# Shaping a nanobody against a DUF488 domain-containing protein

A proline sits near the start of one helix in our target, a DUF488 domain-containing protein. Its ring closes back onto the backbone, making a small, rigid, nonpolar knob. Here we follow a nanobody through a series of replacements as it is modelled against this protein.

The target sequence: MFLYTLQLAKYRWLSDTRAFLLDTTVKTGNPLFAPSWELVTGIKSKTLTEDEYTAGYYTLMRKSFVDHTPEWLALFSHPVVVLGCYCPAGNFCHRHLLTDILEKIAIQERFHFVRGGEITSKEQLDSLIEFWNKEFE

The starting nanobody: QVQLVESGGGLVQPGGSLRLSCAASRSISSFIYIGWYRQAPGKERESVASHLRGGRANYADSVKGRFTISRDNAKNTVYLQMNSLKPEDTAVYYCTTVLYGSTSSSWGQGTQVTVSS

Predicted complex (target, then binder):
Amino acid sequence: MFLYTLQLAKYRWLSDTRAFLLDTTVKTGNPLFAPSWELVTGIKSKTLTEDEYTAGYYTLMRKSFVDHTPEWLALFSHPVVVLGCYCPAGNFCHRHLLTDILEKIAIQERFHFVRGGEITSKEQLDSLIEFWNKEFE
Amino acid sequence: QVQLVESGGGLVQPGGSLRLSCAASRSISSFIYIGWYRQAPGKERESVASHLRGGRANYADSVKGRFTISRDNAKNTVYLQMNSLKPEDTAVYYCTTVLYGSTSSSWGQGTQVTVSS
Repeated sequence: MFLYTLQLAKYRWLSDTRAFLLDTTVKTGNPLFAPSWELVTGIKSKTLTEDEYTAGYYTLMRKSFVDHTPEWLALFSHPVVVLGCYCPAGNFCHRHLLTDILEKIAIQERFHFVRGGEITSKEQLDSLIEFWNKEFE
Repeated sequence: QVQLVESGGGLVQPGGSLRLSCAASRSISSFIYIGWYRQAPGKERESVASHLRGGRANYADSVKGRFTISRDNAKNTVYLQMNSLKPEDTAVYYCTTVLYGSTSSSWGQGTQVTVSS
């Protein structure tokens, strides 16, 4: 699996590509991978530090994985996955924490995994599409 | 592909025991994940017990200390031992697995467990 991150506002860039967009937001996303409202509220109101948010998100994701293991493992069936969240590129965001979790799972289960990084421009994406077409054809 | 067939369900009184079996069409030594799920009428399917490669067993809080997942590699069979059964354990029970080198899960058709009060 080649894994990337993207600011979700740019989701239309992925139209007609082989990329599987995973929306990780609380409101519209897949709840298996989304943070809780308590985590979102806490970080926004500064009643949680980034470290406390990280610990809370990992606890939430451990329970999600245990309760929904088949759905988590099914992500690795996609050759190209893009994690979407509304946070700007370079900012603290759970999509980067989820990347770390998926990498750990891939190492433990010996799945092919490549950390592709954040997609920040359409020009970068066009180069990635060319790369994906060569890699998977 | 693996085919899974559950058996051992039935009607039992509260406080009774049942052992569910999940017979596999392939060697269970190649499974990276084995899970037991249940679905009661009008409820969502929930994880009951699971075993990820590396010897870790996980249990729902509602069944901890009462249920035990196990396997017999020689018989290609996974088990769920259910003790001290309660009316709230009434459900269709499904086994599921993921093979080593696969990301696709396989599911059985399920077996009914009914605990009458």

All structures and outcomes come from computational prediction, and none has been tested in the lab. Numbering runs sequentially along each chain, without an antibody scheme. Each trial is compared with the parent, the best design so far. At the outset, the parent has no reliable placement on the target.

## 1. Tyr33→Ser + Tyr100→Asn

Two binder aromatics, in CDR1 and CDR3, become small polar residues. Neither has known contacts. The pair is predicted to be deleterious, and the nanobody remains unplaced. Losing ring surface may matter, but the two replacements cannot be separated.

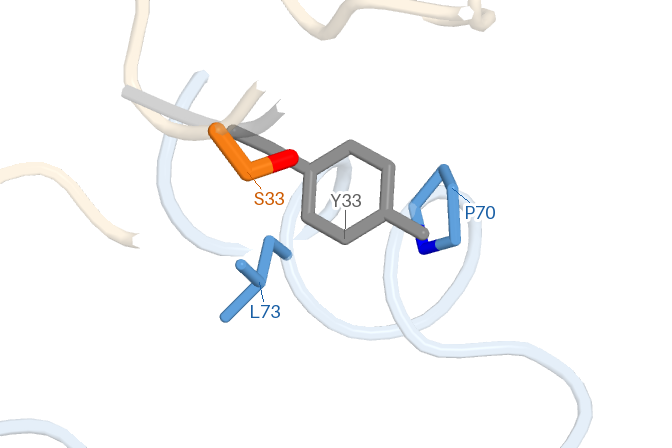
Tyr33→Ser near target Pro70 and Leu73, with the old binder overlaid on the new pose (old side chain gray, new orange, target blue). The close-ups each come from a single predicted structure, whose polar contacts are dashed; the text goes by what most predictions agree on, which may be fewer bonds.

## 2. Val98→Leu + Thr103→Met

Both CDR3 side chains, whose partners are unknown, become longer and more hydrophobic. The calculation disfavors the combination. No dependable pose emerges, so neither replacement can be singled out.

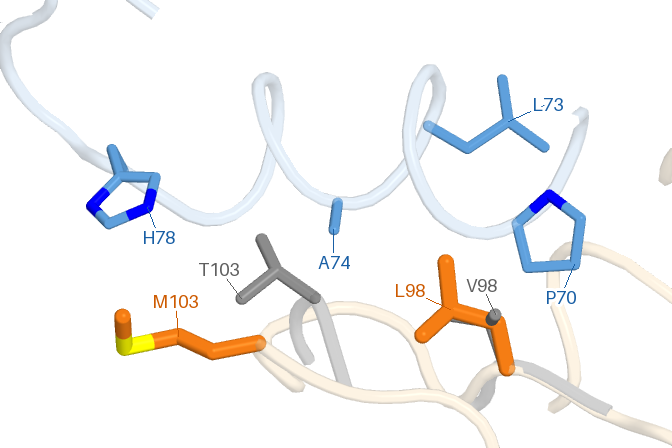
Val98→Leu + Thr103→Met by target Pro70, Leu73, Ala74 and His78, with the old binder overlaid.

## 3. Ser105→Ala

This removes a hydroxyl from a CDR3 serine with no established contacts. The replacement is predicted to be neutral. Docking stays uncertain, and the parent keeps its serine.

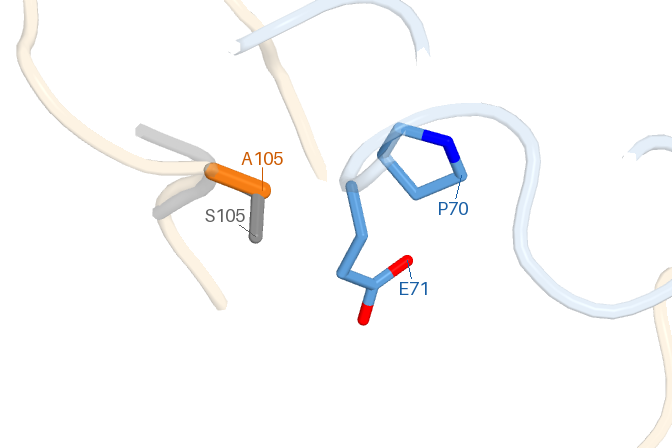
Ser105→Ala near target Pro70 and Glu71, with the old binder overlaid.

## 4. Val98→Ala

Binder Val98, still without an assigned partner, loses two methyl groups. This is expected to hurt. Less nonpolar surface is a possible cause, though there is no trustworthy interface to inspect.

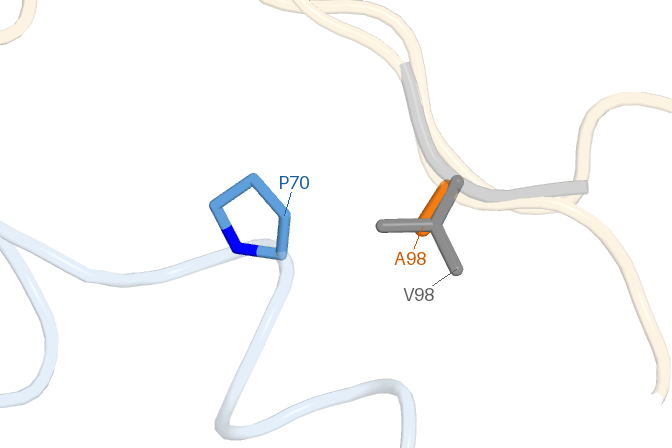
Val98→Ala near target Pro70, with the old binder overlaid.

## 5. Arg53→Asp

A CDR2 position with unresolved contacts switches from positive to negative. The modelled interaction gets weaker. The new charge may suit the target poorly, but without a settled pose that is a guess.

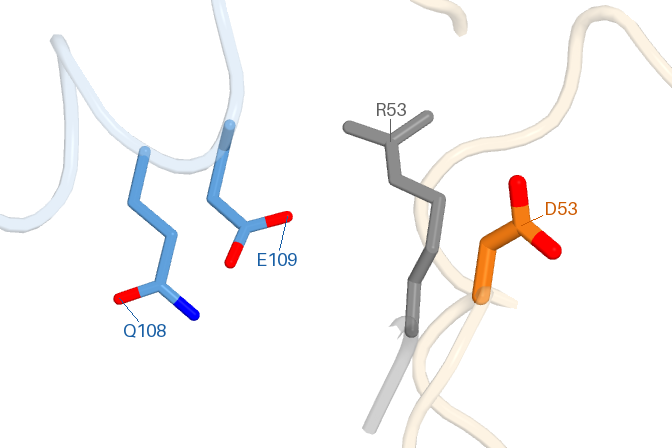
Arg53→Asp beside target Gln108 and Glu109.

## 6. Thr103→Pro

Proline restricts the CDR3 backbone at a threonine whose contacts are unknown. Affinity is expected to fall. The nanobody is still unplaced, so contacts offer no explanation.

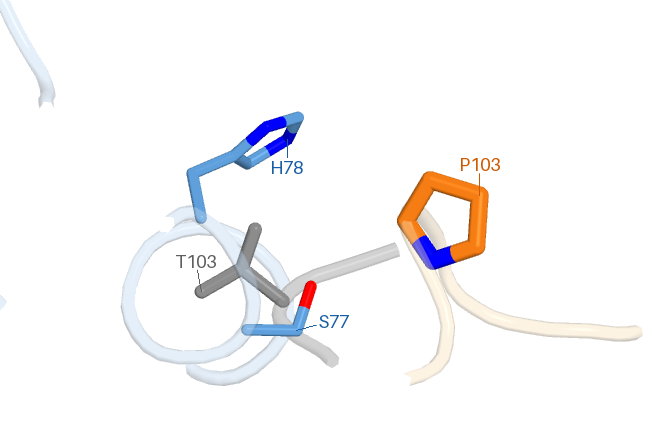
Thr103→Pro near target Ser77 and His78, with the old binder overlaid.

## 7. Tyr33→Trp

Binder Tyr33, as yet without defined neighbors, takes a larger ring. The replacement is disfavored by the calculation, and the pose remains unresolved. Extra aromatic area alone does not appear to help here.

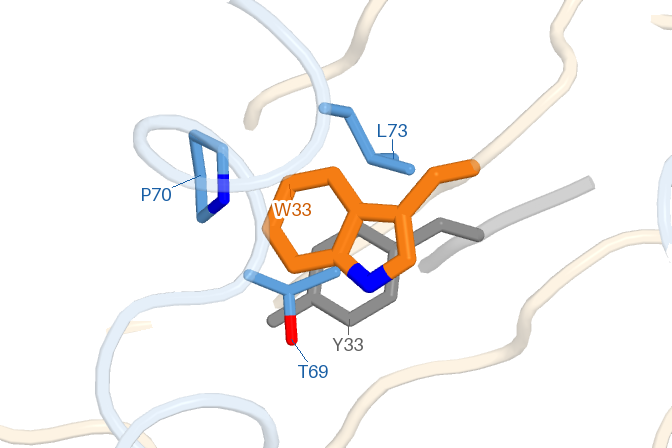
Tyr33→Trp beside target Thr69, Pro70 and Leu73.

## 8. Gly54→Ser

A CDR2 glycine with no assignable contacts gains a small hydroxyl side chain. This is expected to enhance affinity greatly, and the design becomes the parent.

The nanobody now docks convincingly. Ser54 rests against target Glu109 and hydrogen bonds to it through both backbone and side chain. A hydroxyl is a good donor for a carboxylate, and serine is less flexible than glycine, so the replacement probably both anchors and steadies the loop.

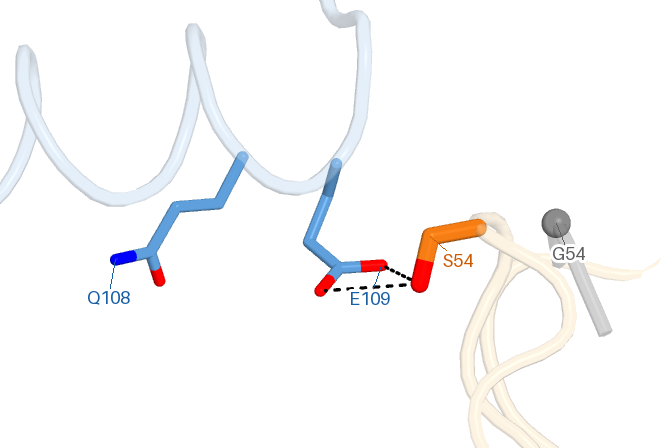
Gly54→Ser by target Gln108 and Glu109, with the old binder overlaid.

## 9. Ser105→Ala

In the Ser54 parent, binder Ser105 only grazes target Pro70 and Glu71. Swapping it for alanine leaves predicted affinity about the same. Ala105 does settle against Pro70, but this small contact seems to add little, and serine stays.

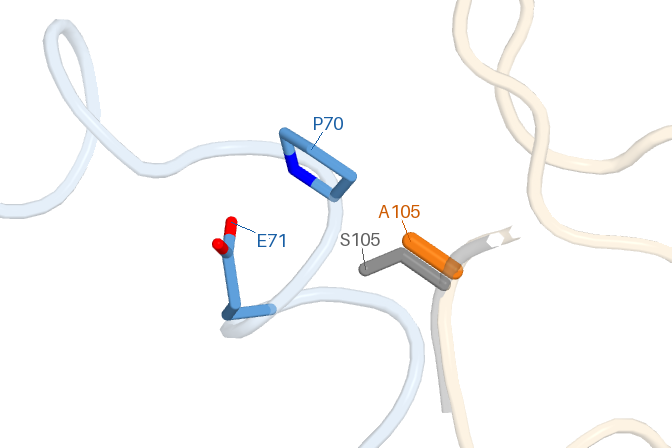
Ser105→Ala beside target Pro70 and Glu71.

## 10. Tyr33→Thr + Leu52→Ile

Binder Tyr33 lies across target Thr69, Pro70 and Leu73, while Leu52 in CDR2 leans on Glu109. Both become beta-branched residues. The modelled interaction gets far weaker, and the reliable pose is lost.

Threonine is probably too short to cover the same patch of helix, and isoleucine's branch may fit differently. Either or both could be responsible.

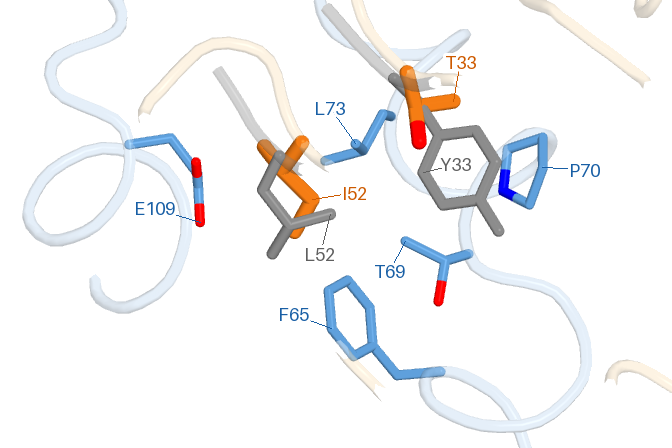
Tyr33→Thr + Leu52→Ile among target Phe65, Thr69, Pro70, Leu73 and Glu109.

## 11. Leu52→Phe + Arg53→Gly

Binder Leu52 touches only target Glu109. Arg53 sits against Glu109 and Phe111, hydrogen bonds to Glu109 through its own backbone, and bonds to the backbone of Glu109 and Arg110. The double replacement is predicted to be beneficial, and both changes carry forward.

Phe52 reaches Thr69 and Leu73 as well as Glu109, while Gly53 makes no lasting contact. Binder Ser54 loses its backbone bond to Glu109, and framework Tyr37 shifts a hydrogen bond from the backbone of target Asp67 to that of Val66. A ring bridging two helices may outweigh the lost polar bonds, or glycine may let the loop adjust. This trial cannot divide the credit.

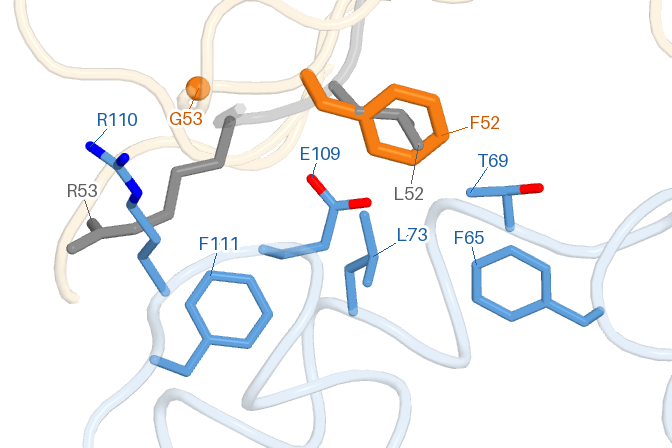
Leu52→Phe + Arg53→Gly among target Phe65, Thr69, Leu73, Glu109, Arg110 and Phe111.

## 12. Phe52→Ala

The binder ring touching target Thr69, Leu73 and Glu109 is cut back to a methyl group. This is expected to reduce affinity sharply, and the nanobody no longer docks dependably. Since leucine also supported a pose, in an earlier parent, the likely need is for hydrophobic bulk that alanine cannot supply.

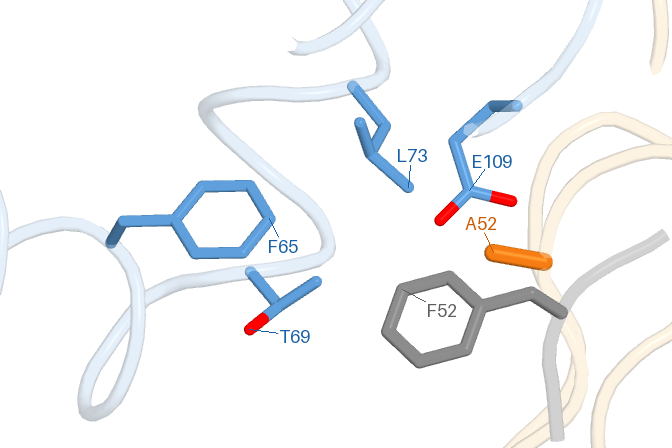
Phe52→Ala near target Phe65, Thr69, Leu73 and Glu109.

## 13. Gly101→Phe

Binder Gly101 in CDR3 just brushes target Ser77. Putting a ring here is expected to hurt. Phe101 makes no more than the same glancing contact, although binder Val98 picks up target Leu73. The loop may be giving up useful flexibility for a side chain with little to bury itself against.

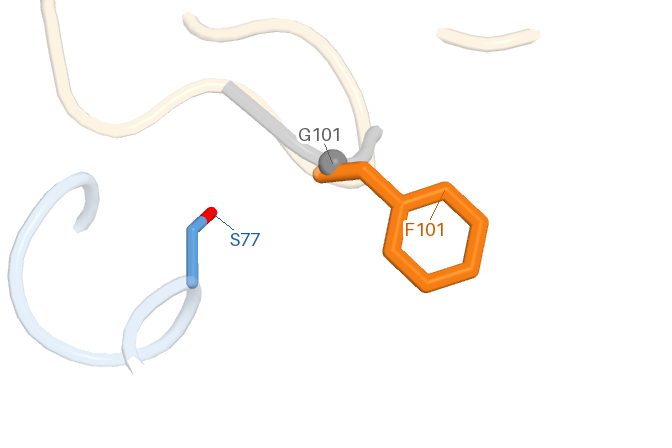
Gly101→Phe near target Ser77.

## 14. Tyr33→Lys

A flexible, charged chain replaces the binder ring covering target Thr69, Pro70 and Leu73. The calculation strongly disfavors it, and the docking becomes uncertain again.

These three target residues offer no countercharge, and lysine lacks a flat face to lay over them. Tryptophan was also disfavored, albeit in an unplaced parent, which suggests that tyrosine's particular size and shape matter.

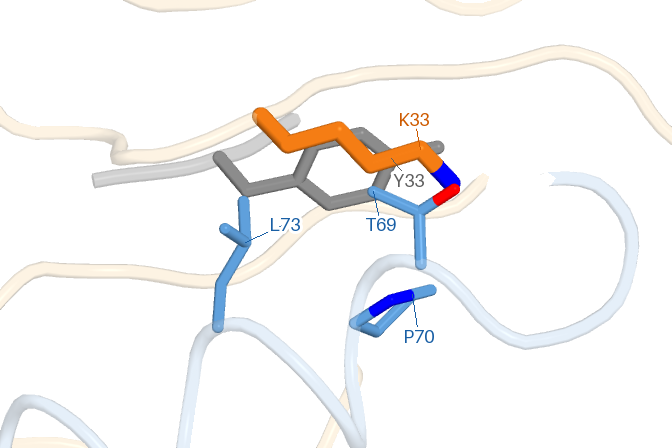
Tyr33→Lys beside target Thr69, Pro70 and Leu73.

## 15. Ala57→Ile

Binder Ala57 in CDR2 has no persistent contact with the target. With isoleucine here, the modelled interaction gets stronger, and the replacement is kept. Ile57 has no lasting target partner either, so contacts do not explain the gain. It may support the loop from within the nanobody.

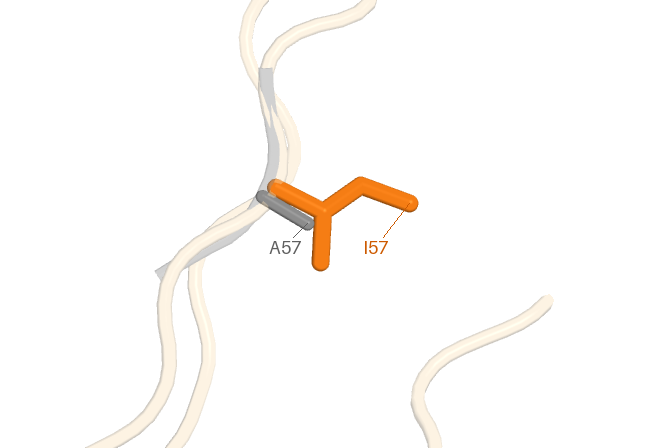
Ala57→Ile, with no target residue close enough to draw.

## What this target wants

The best design comes from trial 15 and carries Leu52→Phe + Arg53→Gly + Gly54→Ser + Ala57→Ile. Its modelled interface is confident, and it is expected to bind far better than the start.

Its sequence: QVQLVESGGGLVQPGGSLRLSCAASRSISSFIYIGWYRQAPGKERESVASHFGSGRINYADSVKGRFTISRDNAKNTVYLQMNSLKPEDTAVYYCTTVLYGSTSSSWGQGTQVTVSS

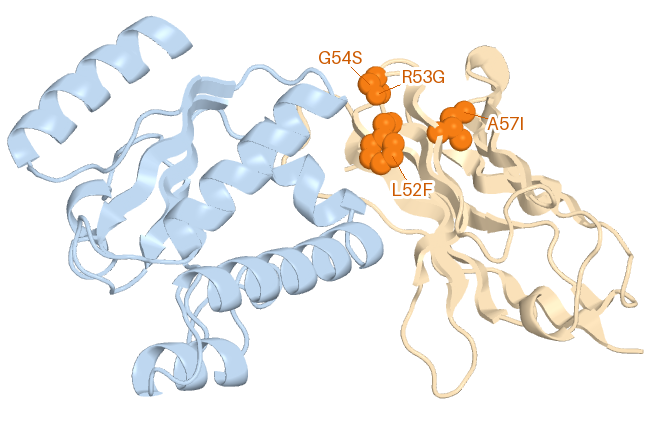
The whole final complex, with the target pale blue, the binder pale orange and side chains that differ from the start as orange spheres.

The predictions favor covering the helix face around target Pro70 and Leu73. Binder Tyr33 lies over both, and Phe52 links Thr69 and Leu73 to Glu109. Thr96, Val98, Ser105 and framework Tyr37 and Trp107 gather around Pro70, while Ile32 meets Leu73 and Phe111. Keep tyrosine at binder position 33 and a large hydrophobic side chain at 52.

Target Glu109 is the apparent polar anchor. It favors a small hydrogen bond donor at binder position 54 and forms a salt bridge with Arg56. Glycine at 53, tested only alongside Phe52, and isoleucine at 57 complete the favored loop without steady target contacts. Around the site, binder Tyr37 hydrogen bonds to target Val66 and Thr69, Trp107 to Glu71 and the Ser102 backbone to Ser77. Binder Glu44 pairs with target Lys63 but also sits near the like-charged Asp67. None of these surrounding bonds was tested directly.

The calculations argue most strongly against lysine at binder position 33 and alanine at 52, and also disfavor phenylalanine at 101. Tryptophan at 33, aspartate at 53, alanine at 98 and proline at 103 are disfavored too, though only in designs without a reliable pose. At position 105, serine and alanine are predicted to serve about equally well.